# A helical minibinder against a HIT family protein

The target is a HIT family protein with this sequence: MWRSSRLSRSSHISTQTTKHMDDCIFCKIIKKELPADIVHEDEHTISFLSINPDNDGHTLVVPKEHHVDLITTPVSVLTQLMETCQKVAKGVMKGMEVEGYNLIQNNGAVAGQVIFHIHFHIIPRLSDDGFKHWKGIPYRDAAHSKEVAEKIQRSI

The starting design is a minibinder of 70 residues: QSEEEEEGMTRREVEREIDMTEIYIKYSALELRAVAARGGSGANEEEMREIIRRIRELLRRLRRLLRRLQ

Co-folded model of the target and the binder:
């Protein structure tokens, strides 16, 4: 017997997106099927503590819509995320009594993305917290940097 | 292919993969606890068995990665 149209058309993008949502840890948190320490929630976003914090108060800002990364997320969703990041960062600064924070959004496994549901990290920083930034690698010369800039320009 | 991946991975890349695997283990353990708290039924038992199988696979991967640092 023919199954419902939802399942019979499962080979297309929308059906694959539904399966990813069912397997997504952040979607489970949004649906309240998995617990989290929620610090802020509104109609479009949810913010909760990282389960593996880099510093106390390390908070994740997450859209309720499932999107993978920066490039593939609709601008309207990114706008909602940035509004929430501002609110949450203010709360982190005051509540944790810190002098600064990092706002980090990772795209791809090579860049440290583990959960493929777009999220922003707000990481409180202290002057002596031992965090190290990437080591800089200079360009060979001005011609090299100009060439790299032109490659990016023509690919936008 | 695992030998070619080992040749291509630095110590820092291995350490990052360990951290990522540990995050998935932590979330899978939380998921198991949440399913267990919903009470015993046949459907819950099957769901718990699937999560346990996933945790075992993640632990095997973690052990492989840790051996790379020795």
């Amino acid at each position: 017997m023919w199954r419902s149209s939802r399942l019979s058309r499962s080979s297309h993008i929308s059906t694959q997106t539904t399966k990813h949502m069912d397997d997504c840890i952040f979607c489970k948190i949004i649906k309240k099927e998995l617990p989290a320490d929620i610090v802020h929630e509104d109609e479009h976003t949810i913010s909760f503590l990282s389960i593996n914090p880099d510093n106390d108060g390390h908070t994740l800002v997450v859209p309720k819509e499932h999107h993978v990364d920066l490039i593939t997320t609709p601008v309207s969703v990114l706008t909602q995320l940035m509004e929430t990041c501002q609110k949450v960062a203010k709360g982190v600064m005051k509540g944790m009594e810190v002098e600064g924070y990092n706002l980090i959004q990772n795209n791809g496994a090579v860049a440290g993305q583990v959960i493929f549901h777009i999220h922003f990290h707000i990481i409180p920083r202290l002057s002596d917290d031992g965090f190290k930034h990437w080591k800089g690698i200079p360009y060979r010369d001005a011609a090299h940097s100009k060439e790299v800039a032109e490659k990016i320009q023509r690919s936008i | 292919q695992s030998e070619e991946e080992e040749e291509g991975m630095t110590r820092r890349e291995v350490e990052r993969e360990i951290d990522m695997t540990e995050i998935y283990i932590k979330y899978s353990a939380l998921e198991l606890r949440a399913v267990a708290a919903r009470g015993g039924s046949g459907a819950n038992e099957e769901e718990m068995r699937e999560i346990i199988r996933r945790i075992r696979e993640l632990l095997r991967r973690l052990r492989r990665l840790l051996r790379r640092l020795q």

The site combines a helical stretch of the target, bearing Ile25 and Lys28, with loops that present Leu34, Ile51, Asn52 and Val114. It offers mostly aliphatic side chains, interspersed with polar groups.

The binder meets it with its second helix. Binder Met20, Ile23 and Tyr24 gather around target Val114, and Tyr24 and Tyr27 lie against target Ile25. Binder Lys26 and Tyr27 touch target Ile51, while Glu31 forms a salt bridge with target Lys28.

All structures and binding effects described here come from computation, and none from measurement. Each variant is built on the baseline, the best design up to that point. Substitutions are always in the binder.

## Methionine 20 to leucine, arginine 38 to histidine

Binder Met20 rests on target Val114, while Arg38 has no stable contact with the target.

This variant outperforms the starting design in silico and becomes the baseline. Leu20 stays on Val114, and His38 makes no lasting contact. The pose shifts: binder Ile23 leaves Val114, but Arg16 now lies against target Val114 and Phe116 and hydrogen-bonds to the Val114 backbone. Leucine, less flexible than methionine, may seat the helix better, though neither substitution is tested alone.

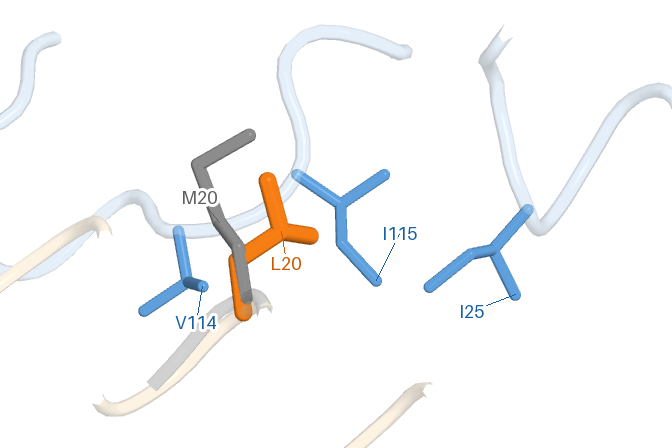
Methionine 20 to leucine near target Ile25, Val114 and Ile115, with the old side chain gray, the new one orange and target residues blue. The close-ups each come from a single predicted structure, whose polar contacts are dashed; a bond that most other predictions lack is treated as absent in the text.

## Leucine 20 to glutamate, glutamate 31 to tyrosine

In the baseline, binder Leu20 covers target Val114, and Glu31 leans on target Pro35.

The variant underperforms by a wide margin in silico, and no reliable binding mode emerges. Pressing a carboxylate against valine would cost it water without supplying a polar partner. The bulky Tyr31 may add to the difficulty.

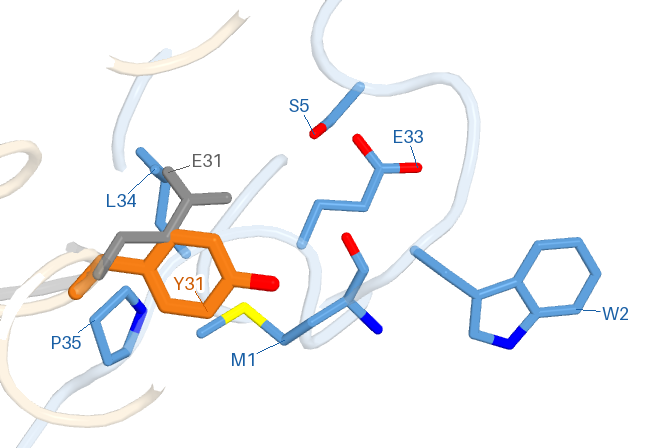
Glutamate 31 to tyrosine, with target Glu33, Leu34 and Pro35.

## Arginine 16 to lysine, glutamate 31 to lysine

Binder Arg16 touches target Val114 and Phe116 and hydrogen-bonds to the Val114 backbone. Glu31 meets target Pro35.

In silico, the pair severely underperforms the baseline, leaving the binder's position uncertain. Lysine keeps arginine's charge but lacks its flat guanidinium group, which can both stack and donate several hydrogen bonds. The charge reversal at position 31 could also be responsible.

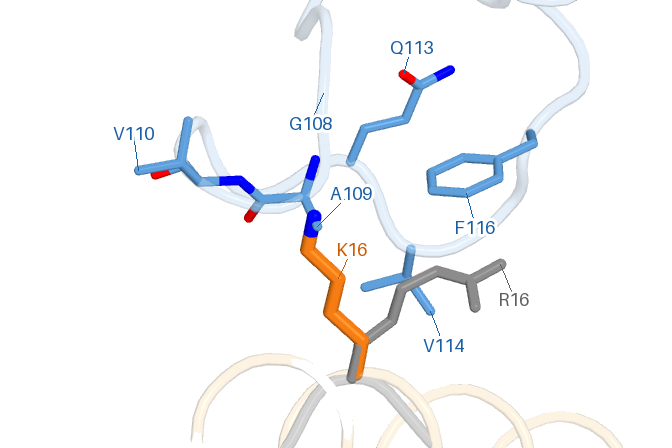
Arginine 16 to lysine, with target Ala109, Val114 and Phe116.

## Tyrosine 24 to leucine, glutamate 50 to leucine

Binder Tyr24 lies on target Ile25 and hydrogen-bonds to target Lys28. Glu50, in the third helix, has no regular partner on the target.

This variant underperforms in silico. In a shifted pose, Leu24 still touches Ile25 but cannot make the hydrogen bond, and Leu50 does not engage the target. The likelier cause is position 24, where leucine offers less surface and reach than an aromatic ring.

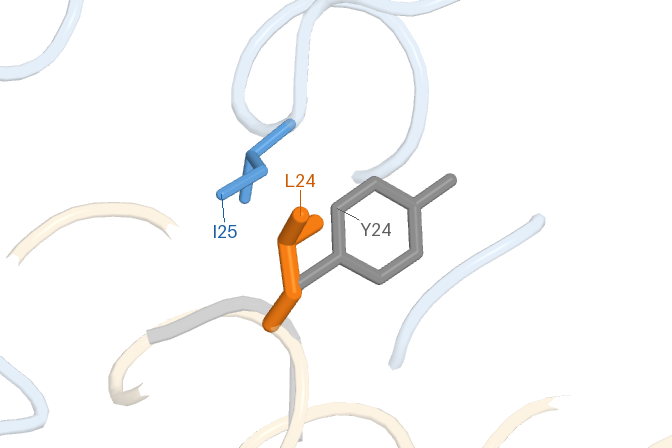
Tyrosine 24 to leucine beside target Ile25.

## Leucine 20 to valine, glutamate 50 to glycine

Binder Leu20 sits against target Val114, whereas Glu50 makes no persistent contact.

The result greatly underperforms in silico and cannot be placed on the target with confidence. Valine may be too short to fill leucine's place. Both valine and glycine are also poorer helix formers than the residues they replace, so the binder's fold may suffer.

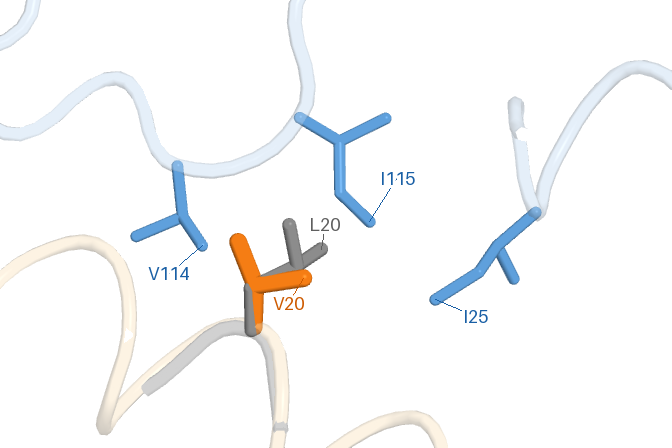
Leucine 20 to valine near target Ile25, Val114 and Ile115.

## Arginine 16 to glutamine, glutamate 47 to phenylalanine

Binder Arg16 spans target Val114 and Phe116 and bonds to the Val114 backbone. Glu47, in the third helix, holds no steady contact.

With these substitutions the design falls far short of the baseline in silico, and its pose is unresolved. Glutamine can donate hydrogen bonds, but it is shorter than arginine and may not reach the same backbone. A cost from Phe47 cannot be excluded.

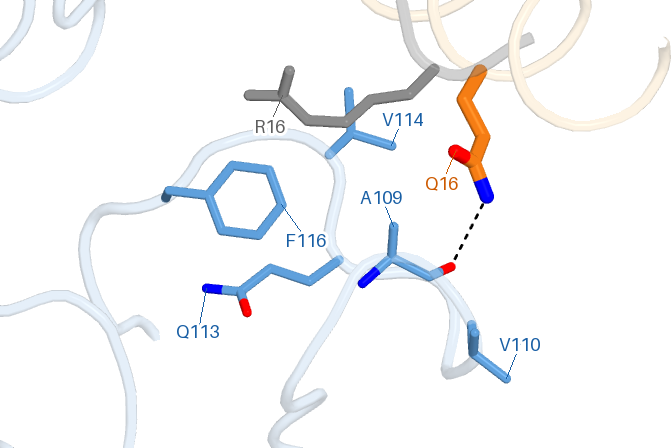
Arginine 16 to glutamine, with target Gln113, Val114 and Phe116.

## Tyrosine 24 to tryptophan, lysine 26 to methionine

Binder Tyr24 contacts target Ile25 and hydrogen-bonds to Lys28. Binder Lys26 runs along target Ile51 and hydrogen-bonds to Asn52.

The variant outperforms the baseline in silico, and both substitutions are carried forward. Trp24 spreads across target Asp23, Ile25, Lys28 and Leu34, while Met26 keeps the Ile51 contact. The pose shifts, returning binder Ile23 to target Val114. Both hydrogen bonds are gone, which suggests that the broad indole and the uncharged methionine together more than repay them through nonpolar packing.

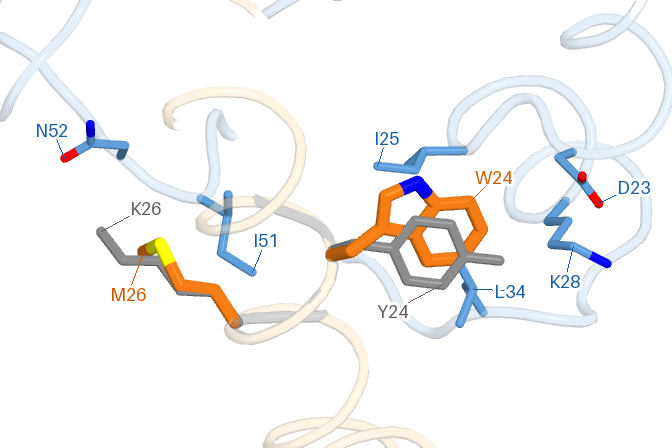
Tyrosine 24 to tryptophan and lysine 26 to methionine, with target Asp23, Ile25, Lys28, Leu34, Ile51 and Asn52.

## Aspartate 19 to valine, glutamate 22 to tyrosine

Binder Asp19 now borders target Val114, and Glu22 just grazes target Arg6.

The variant matches the baseline in silico, near enough, and is not adopted. Val19 still touches Val114, Tyr22 finds no steady partner, and binder Ile23 loses Val114 as the pose shifts. Any benefit of a nonpolar residue at position 19 may be offset by that loss.

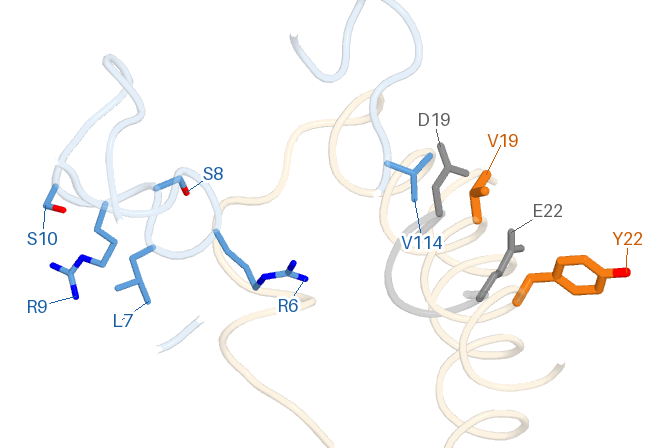
Aspartate 19 to valine and glutamate 22 to tyrosine, with target Arg6 and Val114.

## Arginine 12 to lysine, leucine 20 to methionine

Binder Arg12 rests on target Val110, and Leu20 on target Val114.

Conservative as they are, these substitutions underperform heavily in silico and yield no dependable pose. Methionine did contact Val114 in the starting design, so it is not inherently incompatible with the site. The current arrangement may depend on leucine's shape, on the larger head group of Arg12, or on both.

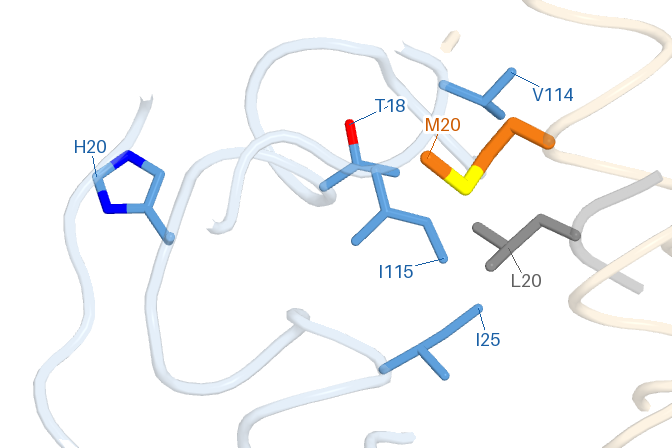
Leucine 20 to methionine near target Ile25, Val114 and Ile115.

## Arginine 16 to valine, glutamate 22 to histidine

Binder Arg16 contacts target Ser10, Val114 and Phe116 and retains its backbone hydrogen bond. Glu22 brushes target Arg6.

In silico, this variant underperforms. The pose shifts, with Val16 touching only target Ala109 and His22 skimming target Asn52. Losing arginine's reach and hydrogen bond is a plausible cause, as it is for the earlier replacements at position 16.

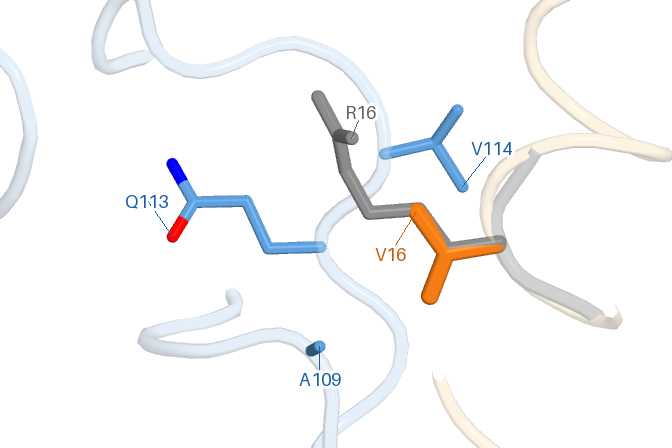
Arginine 16 to valine, with target Ala109, Gln113 and Val114.

## Leucine 20 to lysine, glutamate 22 to alanine

Binder Leu20 is in nonpolar contact with target Val114, while Glu22 only fleetingly meets target Arg6.

The design underperforms sharply in silico, with no convincing placement on the target. Since Glu22 contributes so little contact, suspicion falls on Lys20. Like glutamate, it brings a charge to a hydrophobic patch, and it also gives up leucine's branched shape.

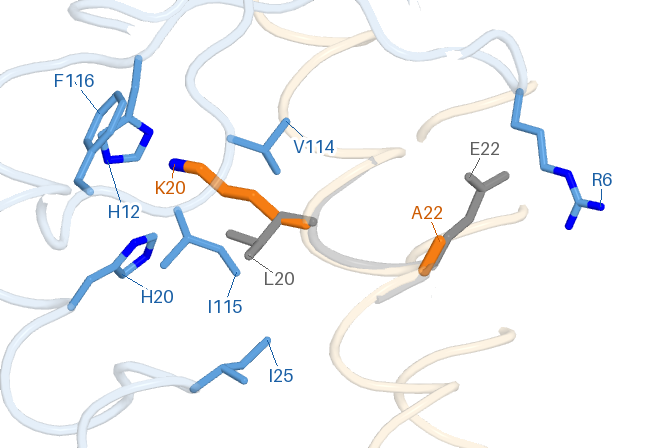
Leucine 20 to lysine and glutamate 22 to alanine, with target Arg6, Ile25, Val114 and Ile115.

## Tyrosine 27 to histidine, leucine 30 to glutamine

Binder Tyr27 nestles among target Ile25, Ile29, Leu34 and Ile51. Leu30 lies against target Pro35.

This variant trails far behind the baseline in silico, and its binding mode is uncertain. Histidine is smaller and more polar than tyrosine, so it probably fills this aliphatic cluster poorly. Gln30 removes nonpolar surface at the same time.

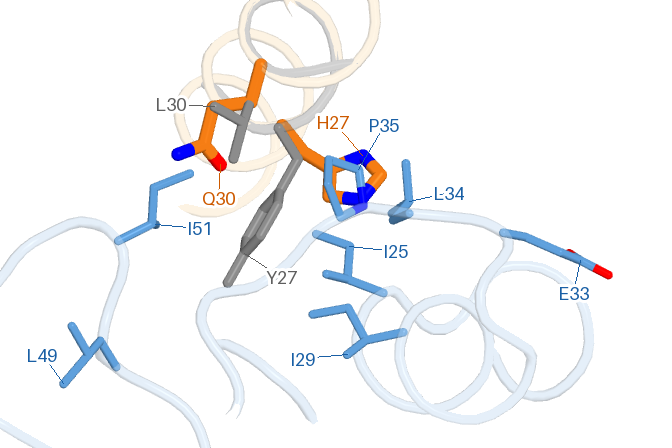
Tyrosine 27 to histidine and leucine 30 to glutamine, with target Ile25, Ile29, Leu34, Pro35 and Ile51.

## Methionine 26 to phenylalanine, tyrosine 27 to isoleucine

Binder Met26 touches target Ile51, which its neighbor Tyr27 also contacts, along with Ile25, Ile29 and Leu34.

The pair underperforms in silico, and the binder adopts a different pose. Phe26 moves onto target Trp2 and Ile25, while Ile27 makes only glancing contact with Ile25, Ile51 and Ile115. Hydrophobicity alone seems insufficient at position 27, although the rigid Phe26 may also drive the rearrangement.

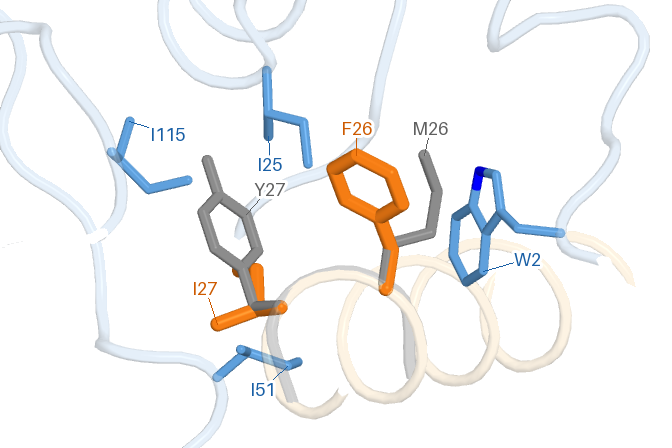
Methionine 26 to phenylalanine and tyrosine 27 to isoleucine, with target Trp2, Ile25, Ile51 and Ile115.

## Aspartate 19 to asparagine, tryptophan 24 to tyrosine

Binder Asp19 adjoins target Val114, and Trp24 covers target Asp23, Ile25, Lys28 and Leu34.

The variant underperforms by a large margin in silico. Asn19 keeps the Val114 contact, while Tyr24 touches Ile25 and hydrogen-bonds to the backbone of target Asp23. The pose shifts, and binder Leu30 loses target Pro35. The narrower coverage at position 24 is the more evident loss, suggesting that a hydrogen bond does not replace the indole's surface.

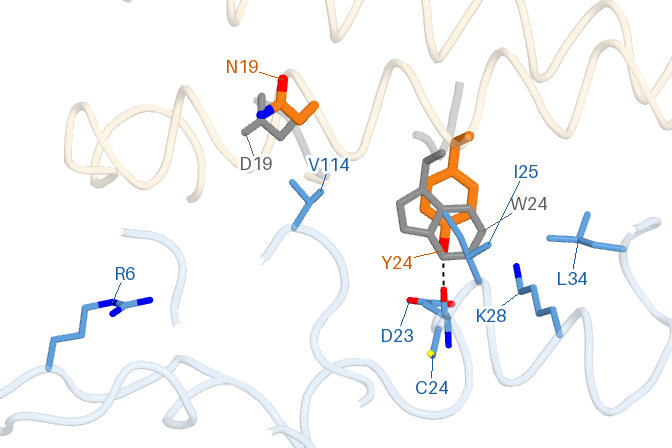
Aspartate 19 to asparagine and tryptophan 24 to tyrosine, with target Asp23, Ile25, Lys28, Leu34 and Val114.

## Arginine 12 to glutamate, methionine 26 to arginine

Binder Arg12 lies over target Val110, and Met26 against target Ile51.

In silico, the variant performs far below the baseline. Glu12 makes no stable contact, whereas Arg26 keeps Ile51 and gains a hydrogen bond to target Asn52. As the pose shifts, binder Ile23 loses target Val114 and Leu30 loses target Pro35. The new bond apparently cannot compensate for packing lost along the helix.

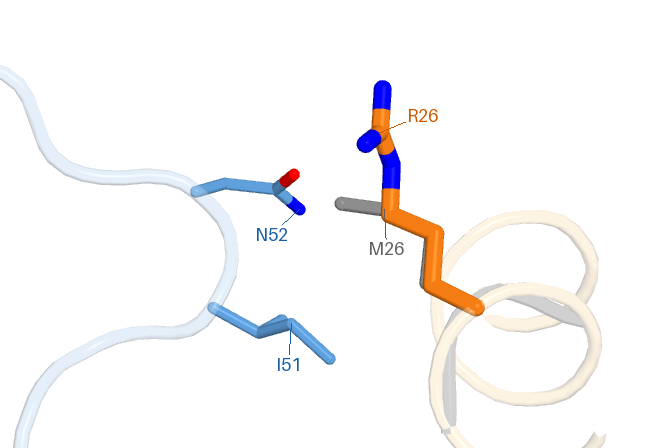
Methionine 26 to arginine beside target Ile51 and Asn52.

## Glutamate 13 to threonine, leucine 66 to tyrosine

Neither binder Glu13, in the second helix, nor Leu66, in the third, contacts the target consistently.

The variant is about level with the baseline in silico and is set aside. The pose shifts, but neither new side chain engages the target, which probably explains the lack of effect.

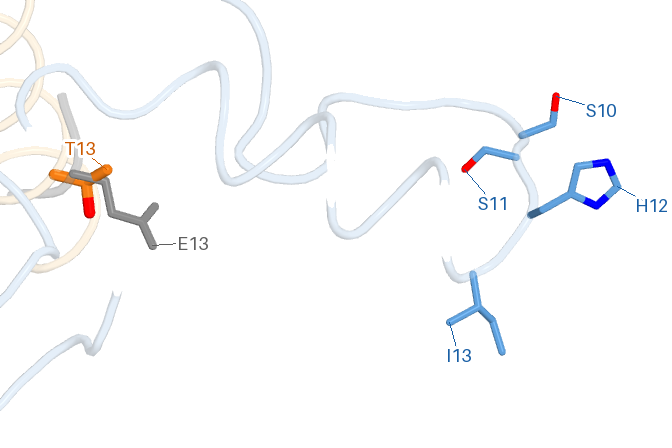
Glutamate 13 to threonine near target Ser10, Ser11, His12 and Ile13.

## Isoleucine 23 to leucine, leucine 30 to lysine

Binder Ile23 touches target Ile25, Val114 and Ile115. Leu30 contacts only target Pro35.

This variant outperforms the baseline in silico, and both substitutions are kept. Leu23 retains Val114 and Ile115 but gives up Ile25, and binder Tyr27 loses target Leu34 in the shifted pose. Lys30 extends along target Pro35, Ala36 and Ile51 and forms a salt bridge with Asp37. Lysine seems suited here because its methylene chain supplies packing while its charged tip reaches an acid. Leucine's greater helix propensity may also help at position 23.

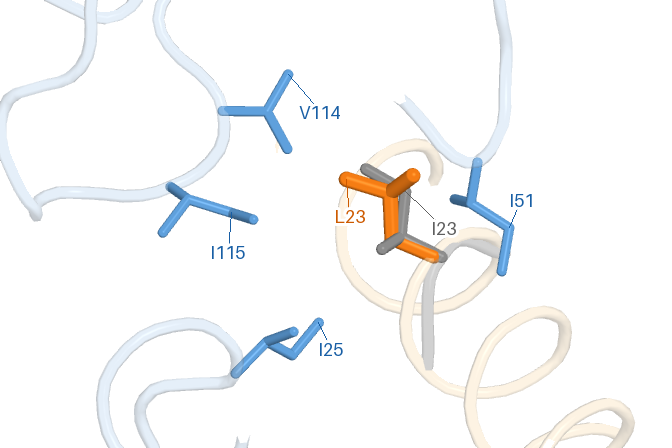
Isoleucine 23 to leucine among target Ile25, Ile51, Val114 and Ile115.

## The resulting design

The last variant is the best overall. It far outperforms the starting design in silico, and its interface is predicted with confidence. It carries Leu20, Leu23, Trp24, Met26, Lys30 and His38.

Its sequence is: QSEEEEEGMTRREVEREIDLTELWIMYSAKELRAVAAHGGSGANEEEMREIIRRIRELLRRLRRLLRRLQ

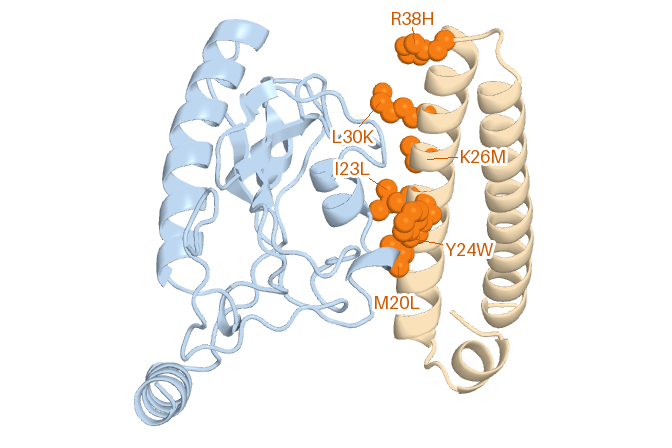
The final complex, with the target pale blue, the binder pale orange and side chains that differ from the start as orange spheres.

## What the target asks of a binder

The predictions favor a single helix that links the target's Val114 loop to the surface around Ile25 and Ile51. Because the substitutions come in pairs, preferences at individual positions remain inferences.

At the loop, the favored binder residues are arginine at 12 against target Val110, arginine at 16 for packing and a hydrogen bond to the Val114 backbone, and leucines at 20 and 23 on Val114. Farther along, large aromatics suit the aliphatic surface: tryptophan at 24 over target Ile25 and Leu34, and tyrosine at 27 among Ile25, Ile29 and Ile51. Methionine at 26 covers target Ile51, lysine at 30 pairs with target Asp37, and glutamate at 31 rests on target Leu34 and Pro35.

The predictions disfavor charge or a shorter side chain at position 20, replacement of either arginine, smaller residues at 24 or 27, and hydrogen bonds gained at the expense of packing. Positions 13, 19, 22 and 66 appear more tolerant, though no substitution tried there brings a predicted gain.